Client: A phenylalanine on a helix sits amid the site I want to bind. The target is a glycosyl transferase family 28 C-terminal domain-containing protein from Flavobacteriaceae, or possibly one domain of it.

Target: MILFYAYGSGLGHLNRILSYIKVRALEFSSCIIMTNSTYKTFLPKEIKTMYYPDSFFKNQILFFETLLQIIKQFNVRELVVDVFPSGFYGELHNLDVIKIKKTILARILKPFYFDKYASPQYDDLVVLEKGIMLEHYNFSKTVSVPIKEGFIFSKQEINLQIPFFFILHSGPEEEVIQLYRLAQLYRKNSEHIYIQTFSKMQKLKDENVTFIFSERPIFSLLHASTKIFTACGFNTFYATQNYRQKQFFLPFKRTFDDQFKRKKYNSIA

Starting nanobody: QLQLVESGGGLVQAGGSMRLSCAASRNIISYSMGWHRQAPGKQRELVAKIVLSATLYADSVKGRFTISRDNTKNTVYLQMNSLKVEDTAVYYCAATLLGGRLRYWGQGTQVTVSS

Folding the sequences together gives this model.
Amino acid sequence: MILFYAYGSGLGHLNRILSYIKVRALEFSSCIIMTNSTYKTFLPKEIKTMYYPDSFFKNQILFFETLLQIIKQFNVRELVVDVFPSGFYGELHNLDVIKIKKTILARILKPFYFDKYASPQYDDLVVLEKGIMLEHYNFSKTVSVPIKEGFIFSKQEINLQIPFFFILHSGPEEEVIQLYRLAQLYRKNSEHIYIQTFSKMQKLKDENVTFIFSERPIFSLLHASTKIFTACGFNTFYATQNYRQKQFFLPFKRTFDDQFKRKKYNSIA
Amino acid sequence: QLQLVESGGGLVQAGGSMRLSCAASRNIISYSMGWHRQAPGKQRELVAKIVLSATLYADSVKGRFTISRDNTKNTVYLQMNSLKVEDTAVYYCAATLLGGRLRYWGQGTQVTVSS
């Protein structure tokens, strides 16, 4: 069994893990995910997903006890940690007492994270993007895993109002509104705007806007749009990597992710 | 602030046994507790570590040393059996707060193994 640590309340961490599983050709039935994401129903049913509330990850004693129990109960032979080498709250700091293979999926993190939390020792470090500060990690080797090639798109059919702009952003509503305002600067021909979001959009009134809910970026909206507007979160940024010529970015502040650094180092194909 | 005081060191013949104790100034349940040692002219090295029910040992001491804790006495122990001359060192107790970087050290206790 392979255990995945996926801290993040949204779908992004789960999508990255699913991409990793698919690119590595791992059997779904051999994979277990620990997460605080409520979107576990969007994963294949064969993947065992264990939901825990955010308070569980904050409870250092309960978290580590549960981790040891899962490893023993399921005969876990590898732990794959998404993003946070010491966990979001430092709850993974003592991984050295756990005698299984350890892999970290490294994306950009602010130096502030490493000021708070030292990295435990990892066997493998997967470098996901440019701009990662490898000196903050402890690892035996780097491994190349083409995780960006494993992203899945929705084939949902939409009766498109051409020409149109596409906004892809999970939320919150305020950030979606900021992307809408950016799109308005380019809206010269009464273009329709498709907004794919998980947010309840209550403050935006526009008869030429359609809101869409989907667990995956919709391929037809990416392909057929004249302009794309997104933030710089990891999954959205790399799922849209083939559309840089028509894409406009608005990076947002996060606790540990650095969307501004990602844009700076990775927006030029 | 957490204070750590080691005791139980001294002189012992090779093949003998010794138990070290580390008394903490307050409850240790929220700490990763460990023993480190520093032989003359060498760098300090991890000997044993305990986090809740999980233990880690240096290869050189596996099967001979046992780390344990008594949370009611705020004390960590190192039982050292089948002692060798190369086990001669100053032994330090260490505590690291779970979820953080902050580490506390004791002043150390000398263990001398004579042939």
């Amino acid at each position: 069994m392979i255990l995945f640590y996926a801290y993040g309340s949204g779908l992004g961490h789960l999508n990255r893990i699913l991409s990793y599983i698919k690119v590595r050709a791992l059997e779904f039935s051999s994979c277990i995910i620990m997460t605080n994401s409520t979107y576990k129903t969007f994963l294949p049913k064969e993947i065992k997903t264990m939901y825990y509330p955010d308070s569980f990850f904050k409870n250092q004693i309960l978290f580590f006890e549960t981790l040891l129990q899962i490893i023993k109960q399921f005969n876990v032979r590898e732990l794959v940690v998404d993003v946070f080498p010491s966990g979001f709250y430092g709850e993974l700091h003592n991984l050295d007492v756990i005698k299984i293979k350890k892999t970290i999926l490294a994306r950009i993190l602010k130096p502030f994270y490493f000021d708070k939390y030292a990295s435990p020792q990892y066997d493998d470090l997967v470098v996901l993007e440019k701009g990662i500060m490898l000196e903050h990690y402890n690892f035996s080797k780097t491994v190349s895993v083409p995780i960006k090639e494993g992203f899945i798109f929705s084939k949902q059919e939409i009766n498109l109002q051409i020409p149109f702009f596409f906004i892809l952003h999970s939320g919150p509503e305020e950030e979606v509104i900021q992307l809408y305002r950016l799109a308005q600067l380019y809206r010269k021909n009464s273009e329709h705007i498709y907004i794919q979001t998980f947010s309840k959009m209550q403050k935006l009134k526009d008869e030429n806007v359609t809101f869409i809910f989907s667990e995956r970026p919709i391929f037809s909206l990416l392909h057929a749009s004249t302009k794309i507007f997104t933030a710089c979160g990891f999954n959205t940024f790399y799922a849209t990597q083939n559309y840089r010529q028509k894409q406009f970015f608005l990076p947002f502040k996060r606790t540990f992710d650095d969307q501004f650094k990602r844009k700076k180092y990775n927006s030029i194909a | 602030q957490l204070q750590l005081v080691e005791s139980g060191g001294g002189l012992v013949q090779a093949g003998g046994s010794m138990r070290l104790s580390c008394a903490a100034s307050r409850n240790i349940i929220s700490y990763s507790m460990g023993w480190h040692r520093q032989a003359p002219g060498k760098q300090r090295e991890l000997v044993a570590k305990i986090v809740l029910s999980a233990t880690l040992y240096a290869d050189s001491v596996k099967g001979r040393f046992t780390i344990s804790r008594d949370n009611t006495k705020n004390t960590v122990y190192l039982q050292m059996n089948s002692l060798k001359v190369e086990d001669t060192a100053v032994y330090y107790c260490a505590a690291t707060l779970l979820g953080g970087r902050l580490r506390y050290w004791g002043q150390g206790t000398q263990v001398t193994v004579s042939s």

How do they meet?

Consultant: All structures and binding effects here are computed predictions, not measurements. Numbering runs sequentially along each chain. In the binder's CDR2, Val51 and Leu52 lie against that phenylalanine, target Phe64, while binder Lys49 forms a salt bridge with target Asp96. CDR1 reaches target Ile61, and CDR3 meets target Gln60 and the stretch from Phe114 to Ala118. Each mutant is compared with its parent, the best design so far.

Client: What happens with T55Y, L56Q and G100H together?

Consultant: The combination is computed to be strongly unfavorable. In the parent, Thr55 makes a backbone hydrogen bond to target Lys99, Leu56 rests on target Asp96 and Val97, and Gly100 grazes target His93. The mutant has no reliable placement, and no single mutation can be blamed.

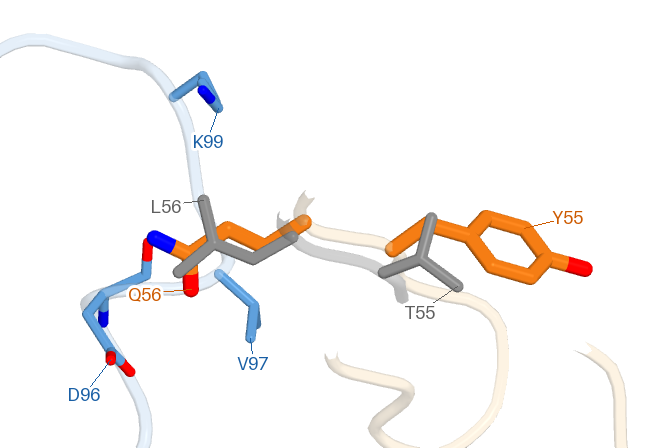
L56Q and T55Y beside target Asp96, Val97 and Lys99, with old side chains gray, new ones orange and target residues blue. Throughout, dashed lines are the polar contacts of just the one model drawn; the text follows the consensus of the predictions, so the two can differ.

Client: And L52Y?

Consultant: It is computed to be highly unfavorable. Leu52 fits against target Ile61, Phe64 and Glu65, whereas tyrosine yields no trustworthy complex. Its rigid ring may be too bulky for this helix face.

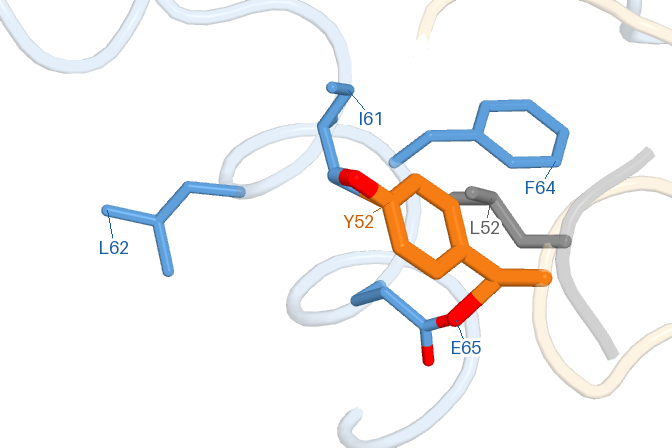
L52Y with target Ile61, Leu62, Phe64 and Glu65.

Client: What about G100K in CDR3?

Consultant: This is computed to be favorable, and the mutant becomes the parent. Lysine, like glycine, only brushes target His93, while binder Leu52 loses its contact with target Ile61. The contacts do not explain the gain.

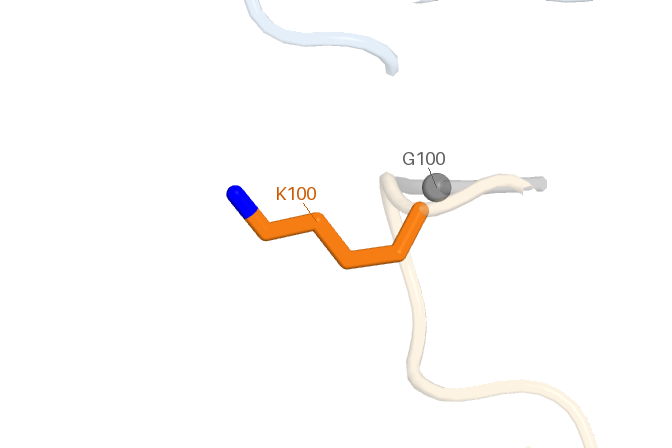
G100K, with no target residue near enough to draw.

Client: How about S53Q, G99Y and R101N?

Consultant: Together they are computed to be very unfavorable. Ser53 skims target Leu68, and Gly99 skims target Gln60, Tyr89, Gly90 and Tyr117. Arg101 hydrogen-bonds to the backbone of target Phe114 and lies along Lys116, Tyr117 and Ala118. The mutant's position is uncertain. Losing arginine's reach or crowding the glycine site could matter, but the effects cannot be separated.

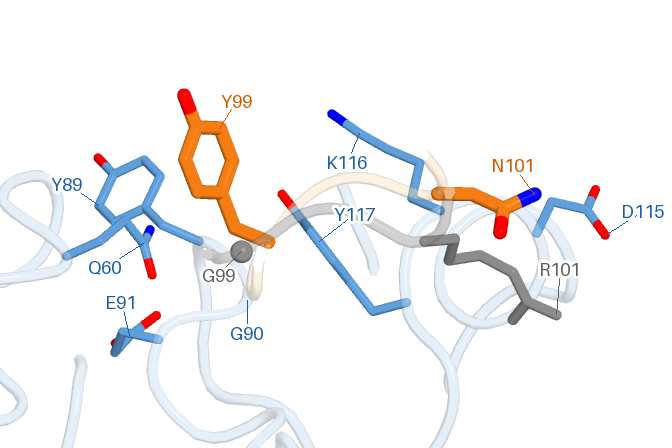
R101N and G99Y overlaid on the parent's pose, near target residues including Gln60, Tyr89, Lys116 and Tyr117.

Client: What does L52Q do?

Consultant: Its effect is computed to be strongly unfavorable. The parent's Leu52 sits on target Phe64 and Glu65, and no dependable arrangement emerges with glutamine. A polar amide is probably a poor substitute for leucine beside an aromatic ring.

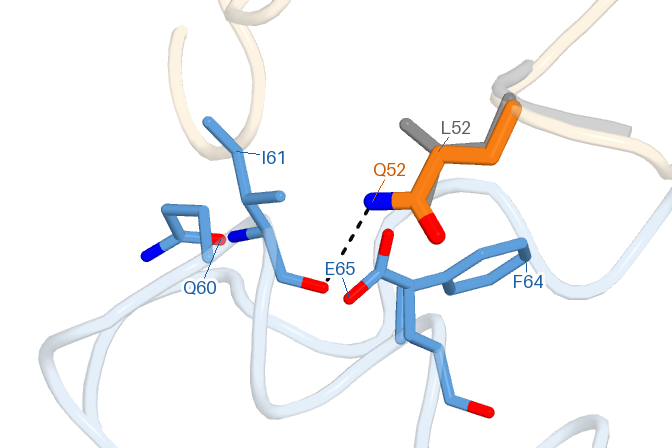
L52Q with target Gln60, Ile61, Phe64 and Glu65.

Client: And L98N?

Consultant: That mutation is computed to be unfavorable by a wide margin. Leu98 in CDR3 leans on target Gln60, while the mutant cannot be placed with confidence. Although that partner is polar, leucine may cover its carbon atoms better than the polar asparagine can.

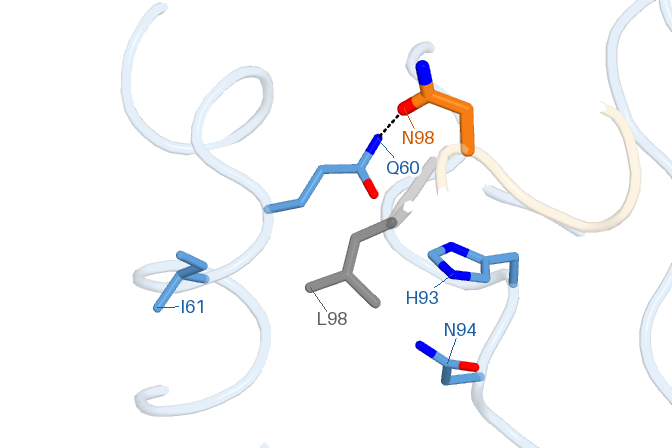
L98N with target Gln60, Ile61, His93 and Asn94.

Client: What about V51A?

Consultant: The trimming is computed to be highly unfavorable. Val51 nestles among target Phe64, Asn94 and Val97. Alanine gives no convincing binding geometry, plausibly because removing two methyl groups leaves a hollow in the interface.

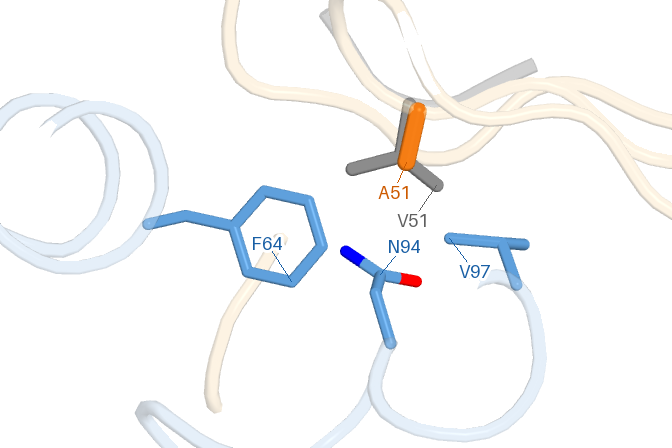
V51A with target Phe64, Asn94 and Val97.

Client: How does L56R fare?

Consultant: It is computed to be very unfavorable. Leu56 covers target Asp96 and Val97, and the mutant's contacts are unresolved. Arginine could in principle pair with the aspartate, but binder Lys49 already does, and leucine probably suits the valine better.

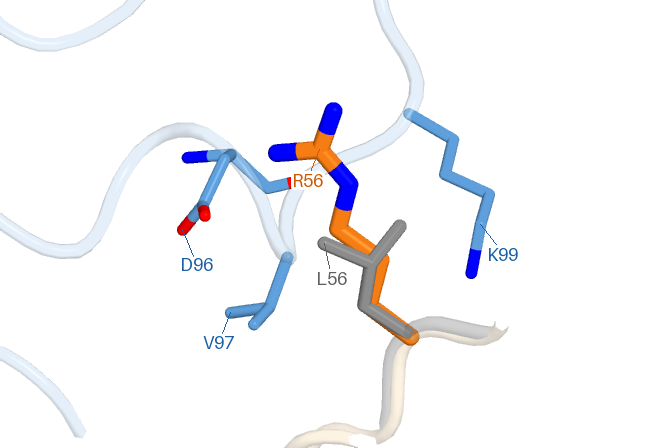
L56R overlaid on the parent's pose, with target Asp96, Val97 and Lys99.

Client: And S32L, L52V and G99A together?

Consultant: This mutant is computed to be strongly unfavorable. In the parent, Ser32 hydrogen-bonds to target Asn94, Leu52 meets target Phe64 and Glu65, and Gly99 lightly contacts target Gln60 and nearby loops. No reliable complex remains. Valine may fall short or either enlargement may crowd the site, but none is isolated.

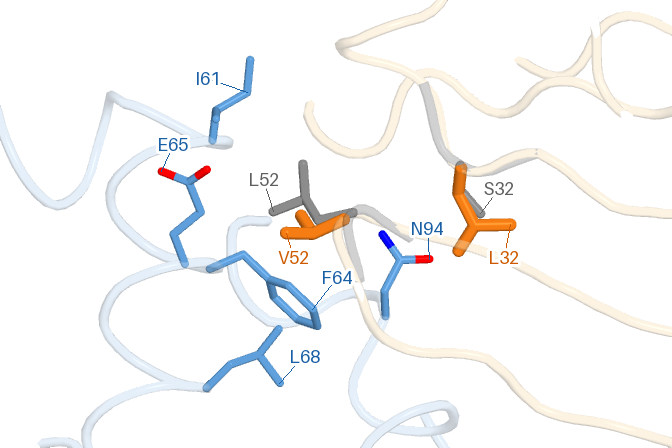
L52V and S32L overlaid on the parent's pose, with target Ile61, Phe64, Glu65, Leu68 and Asn94.

Client: What about I29R in CDR1?

Consultant: Arginine is computed to be favorable and is carried forward alongside G100K. It rests on target Ile61, as isoleucine does. Its carbon chain may preserve that packing while its positive tip complements nearby target Glu65.

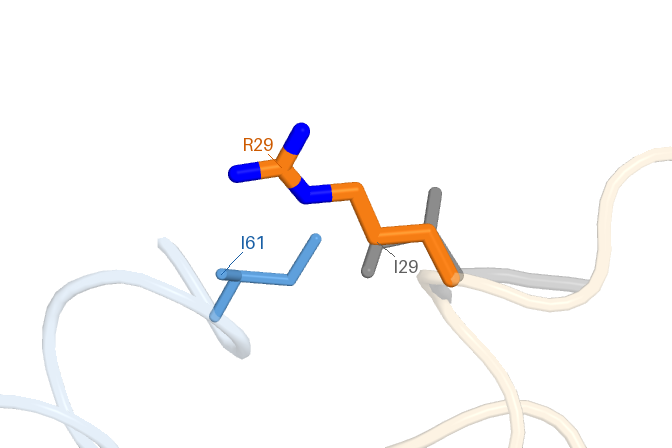
I29R with target Ile61.

Client: And K100Y?

Consultant: That is computed to be unfavorable, so lysine stays. Both side chains merely graze target His93, leaving the difference unexplained.

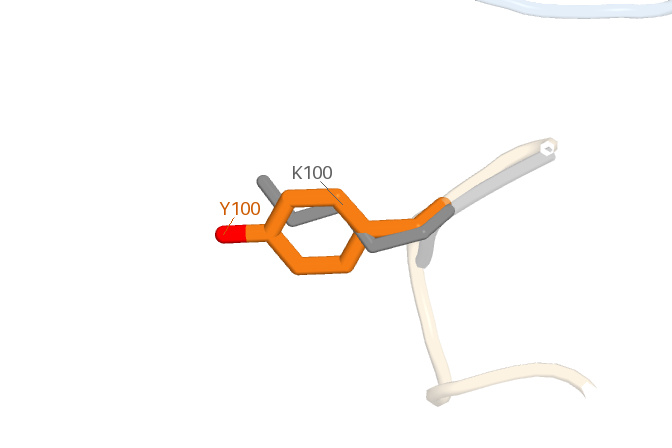
K100Y, with no target residue within drawing range.

Client: What does L56F do?

Consultant: The swap is computed to be highly unfavorable. Leucine touches target Asp96 and Val97, but phenylalanine keeps only Val97. Taken with the arginine result, this suggests that leucine's shape matters as well as its nonpolar character.

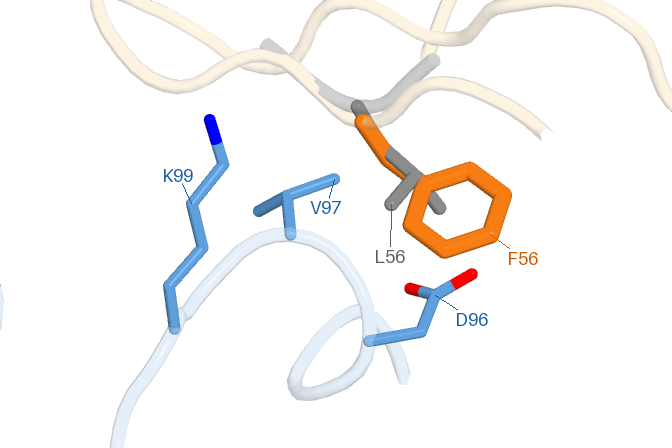
L56F with target Asp96, Val97 and Lys99.

Client: How about S32N?

Consultant: It is computed to be strongly unfavorable. In this parent, Ser32 only brushes target Asn94. Asparagine packs against that residue and hydrogen-bonds to it, but binder Lys49 loses its own hydrogen bond there. The new contact may displace a more valuable one.

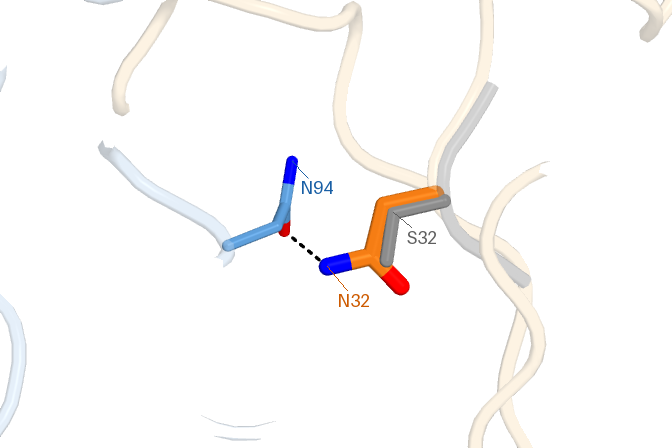
S32N with target Asn94.

Client: And S30G, S32A and T96S?

Consultant: The trio is computed to be favorable and joins the parent. Before and after, binder position 30 skims target Ile61, position 32 skims target Asn94, and position 96 has no persistent target contact. Binder Leu98 gains packing against target Ile61. Smaller side chains may let the loops settle differently, though no single mutation can be credited.

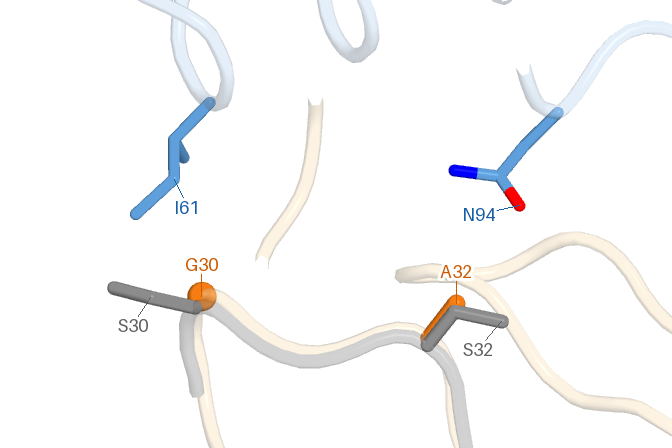
S32A and S30G with target Ile61 and Asn94.

Client: What about L98S?

Consultant: Serine is computed to be very unfavorable. Leucine's packing against target Gln60 and Ile61 gives way to a glancing contact with target His93. Binder Arg101 also comes away from target Lys116 and Tyr117, suggesting that Leu98 helps position the rest of CDR3.

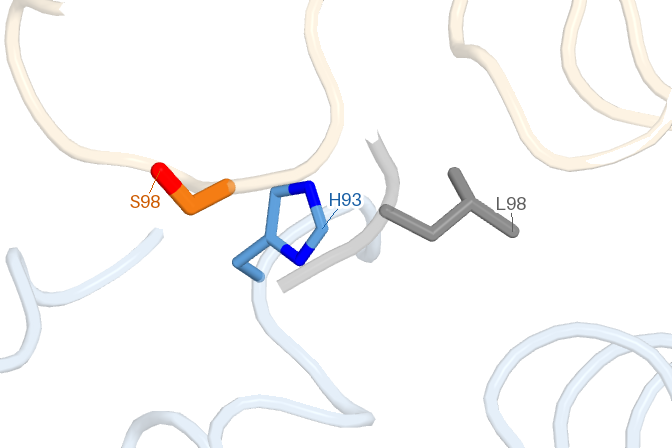
L98S near target His93, with the parent overlaid on the mutant's pose.

Client: How does S53T fare?

Consultant: It is computed to be roughly neutral, so the parent stands. Either residue makes only faint contact with target Leu68, and the added methyl apparently contributes little.

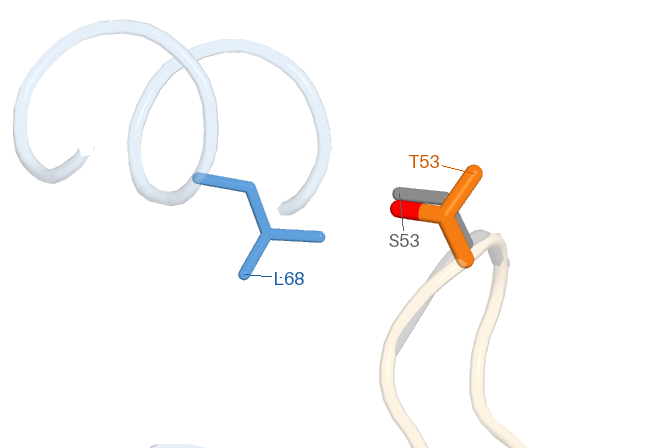
S53T with target Leu68.

Client: And K100N?

Consultant: The change is computed to be about neutral and is not kept. Asparagine grazes target His93 just as lysine does, although binder Arg101 loses its packing against target Lys116. Positive charge at position 100 therefore seems unnecessary.

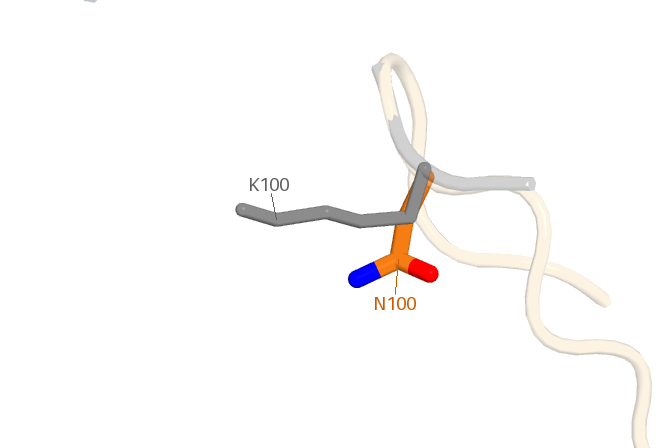
K100N, with no target residue close enough to show.

Client: Which design is best overall?

Consultant: The one carrying I29R, S30G, S32A, T96S and G100K: QLQLVESGGGLVQAGGSMRLSCAASRNIRGYAMGWHRQAPGKQRELVAKIVLSATLYADSVKGRFTISRDNTKNTVYLQMNSLKVEDTAVYYCAASLLGKRLRYWGQGTQVTVSS

It is computed to be far more favorable than the start, with moderate confidence in the modelled interface. Its Arg29 forms a salt bridge with target Glu65, and its Arg101 hydrogen-bonds to the backbones of target Phe114 and Asp115.

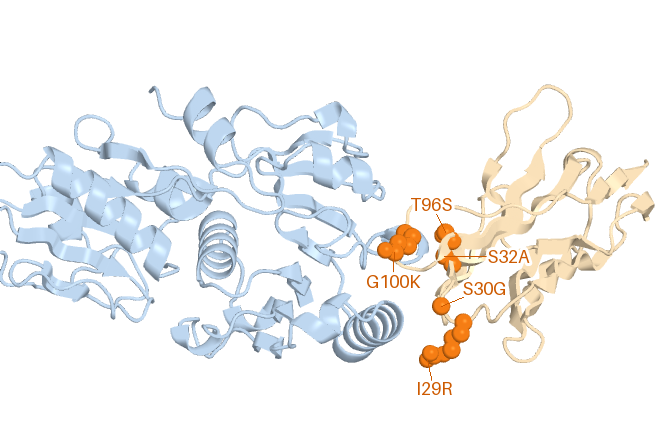
The final complex, with the target pale blue, the binder pale orange and side chains that differ from the start as orange spheres.

Client: So what does this target want from a binder?

Consultant: The predictions favor closely fitted aliphatic side chains: binder Val51 and Leu52 against target Phe64, binder Leu56 across target Asp96 and Val97, and binder Leu98 on target Gln60 and Ile61. Around them they favor long, basic residues: binder Arg29 by target Ile61 and Glu65, Lys49 at target Asn94 and Asp96, and Arg101 along the target backbone. The case for Lys49 and Arg101 rests mainly on contacts, since neither is mutated alone.

They also favor a small residue at binder position 32, and lysine or asparagine over glycine or tyrosine at 100. They argue against shrinking Val51, putting aromatic or polar groups at 52 or 56, placing short polar residues at 98, and gaining a hydrogen bond to target Asn94 at the expense of binder Lys49.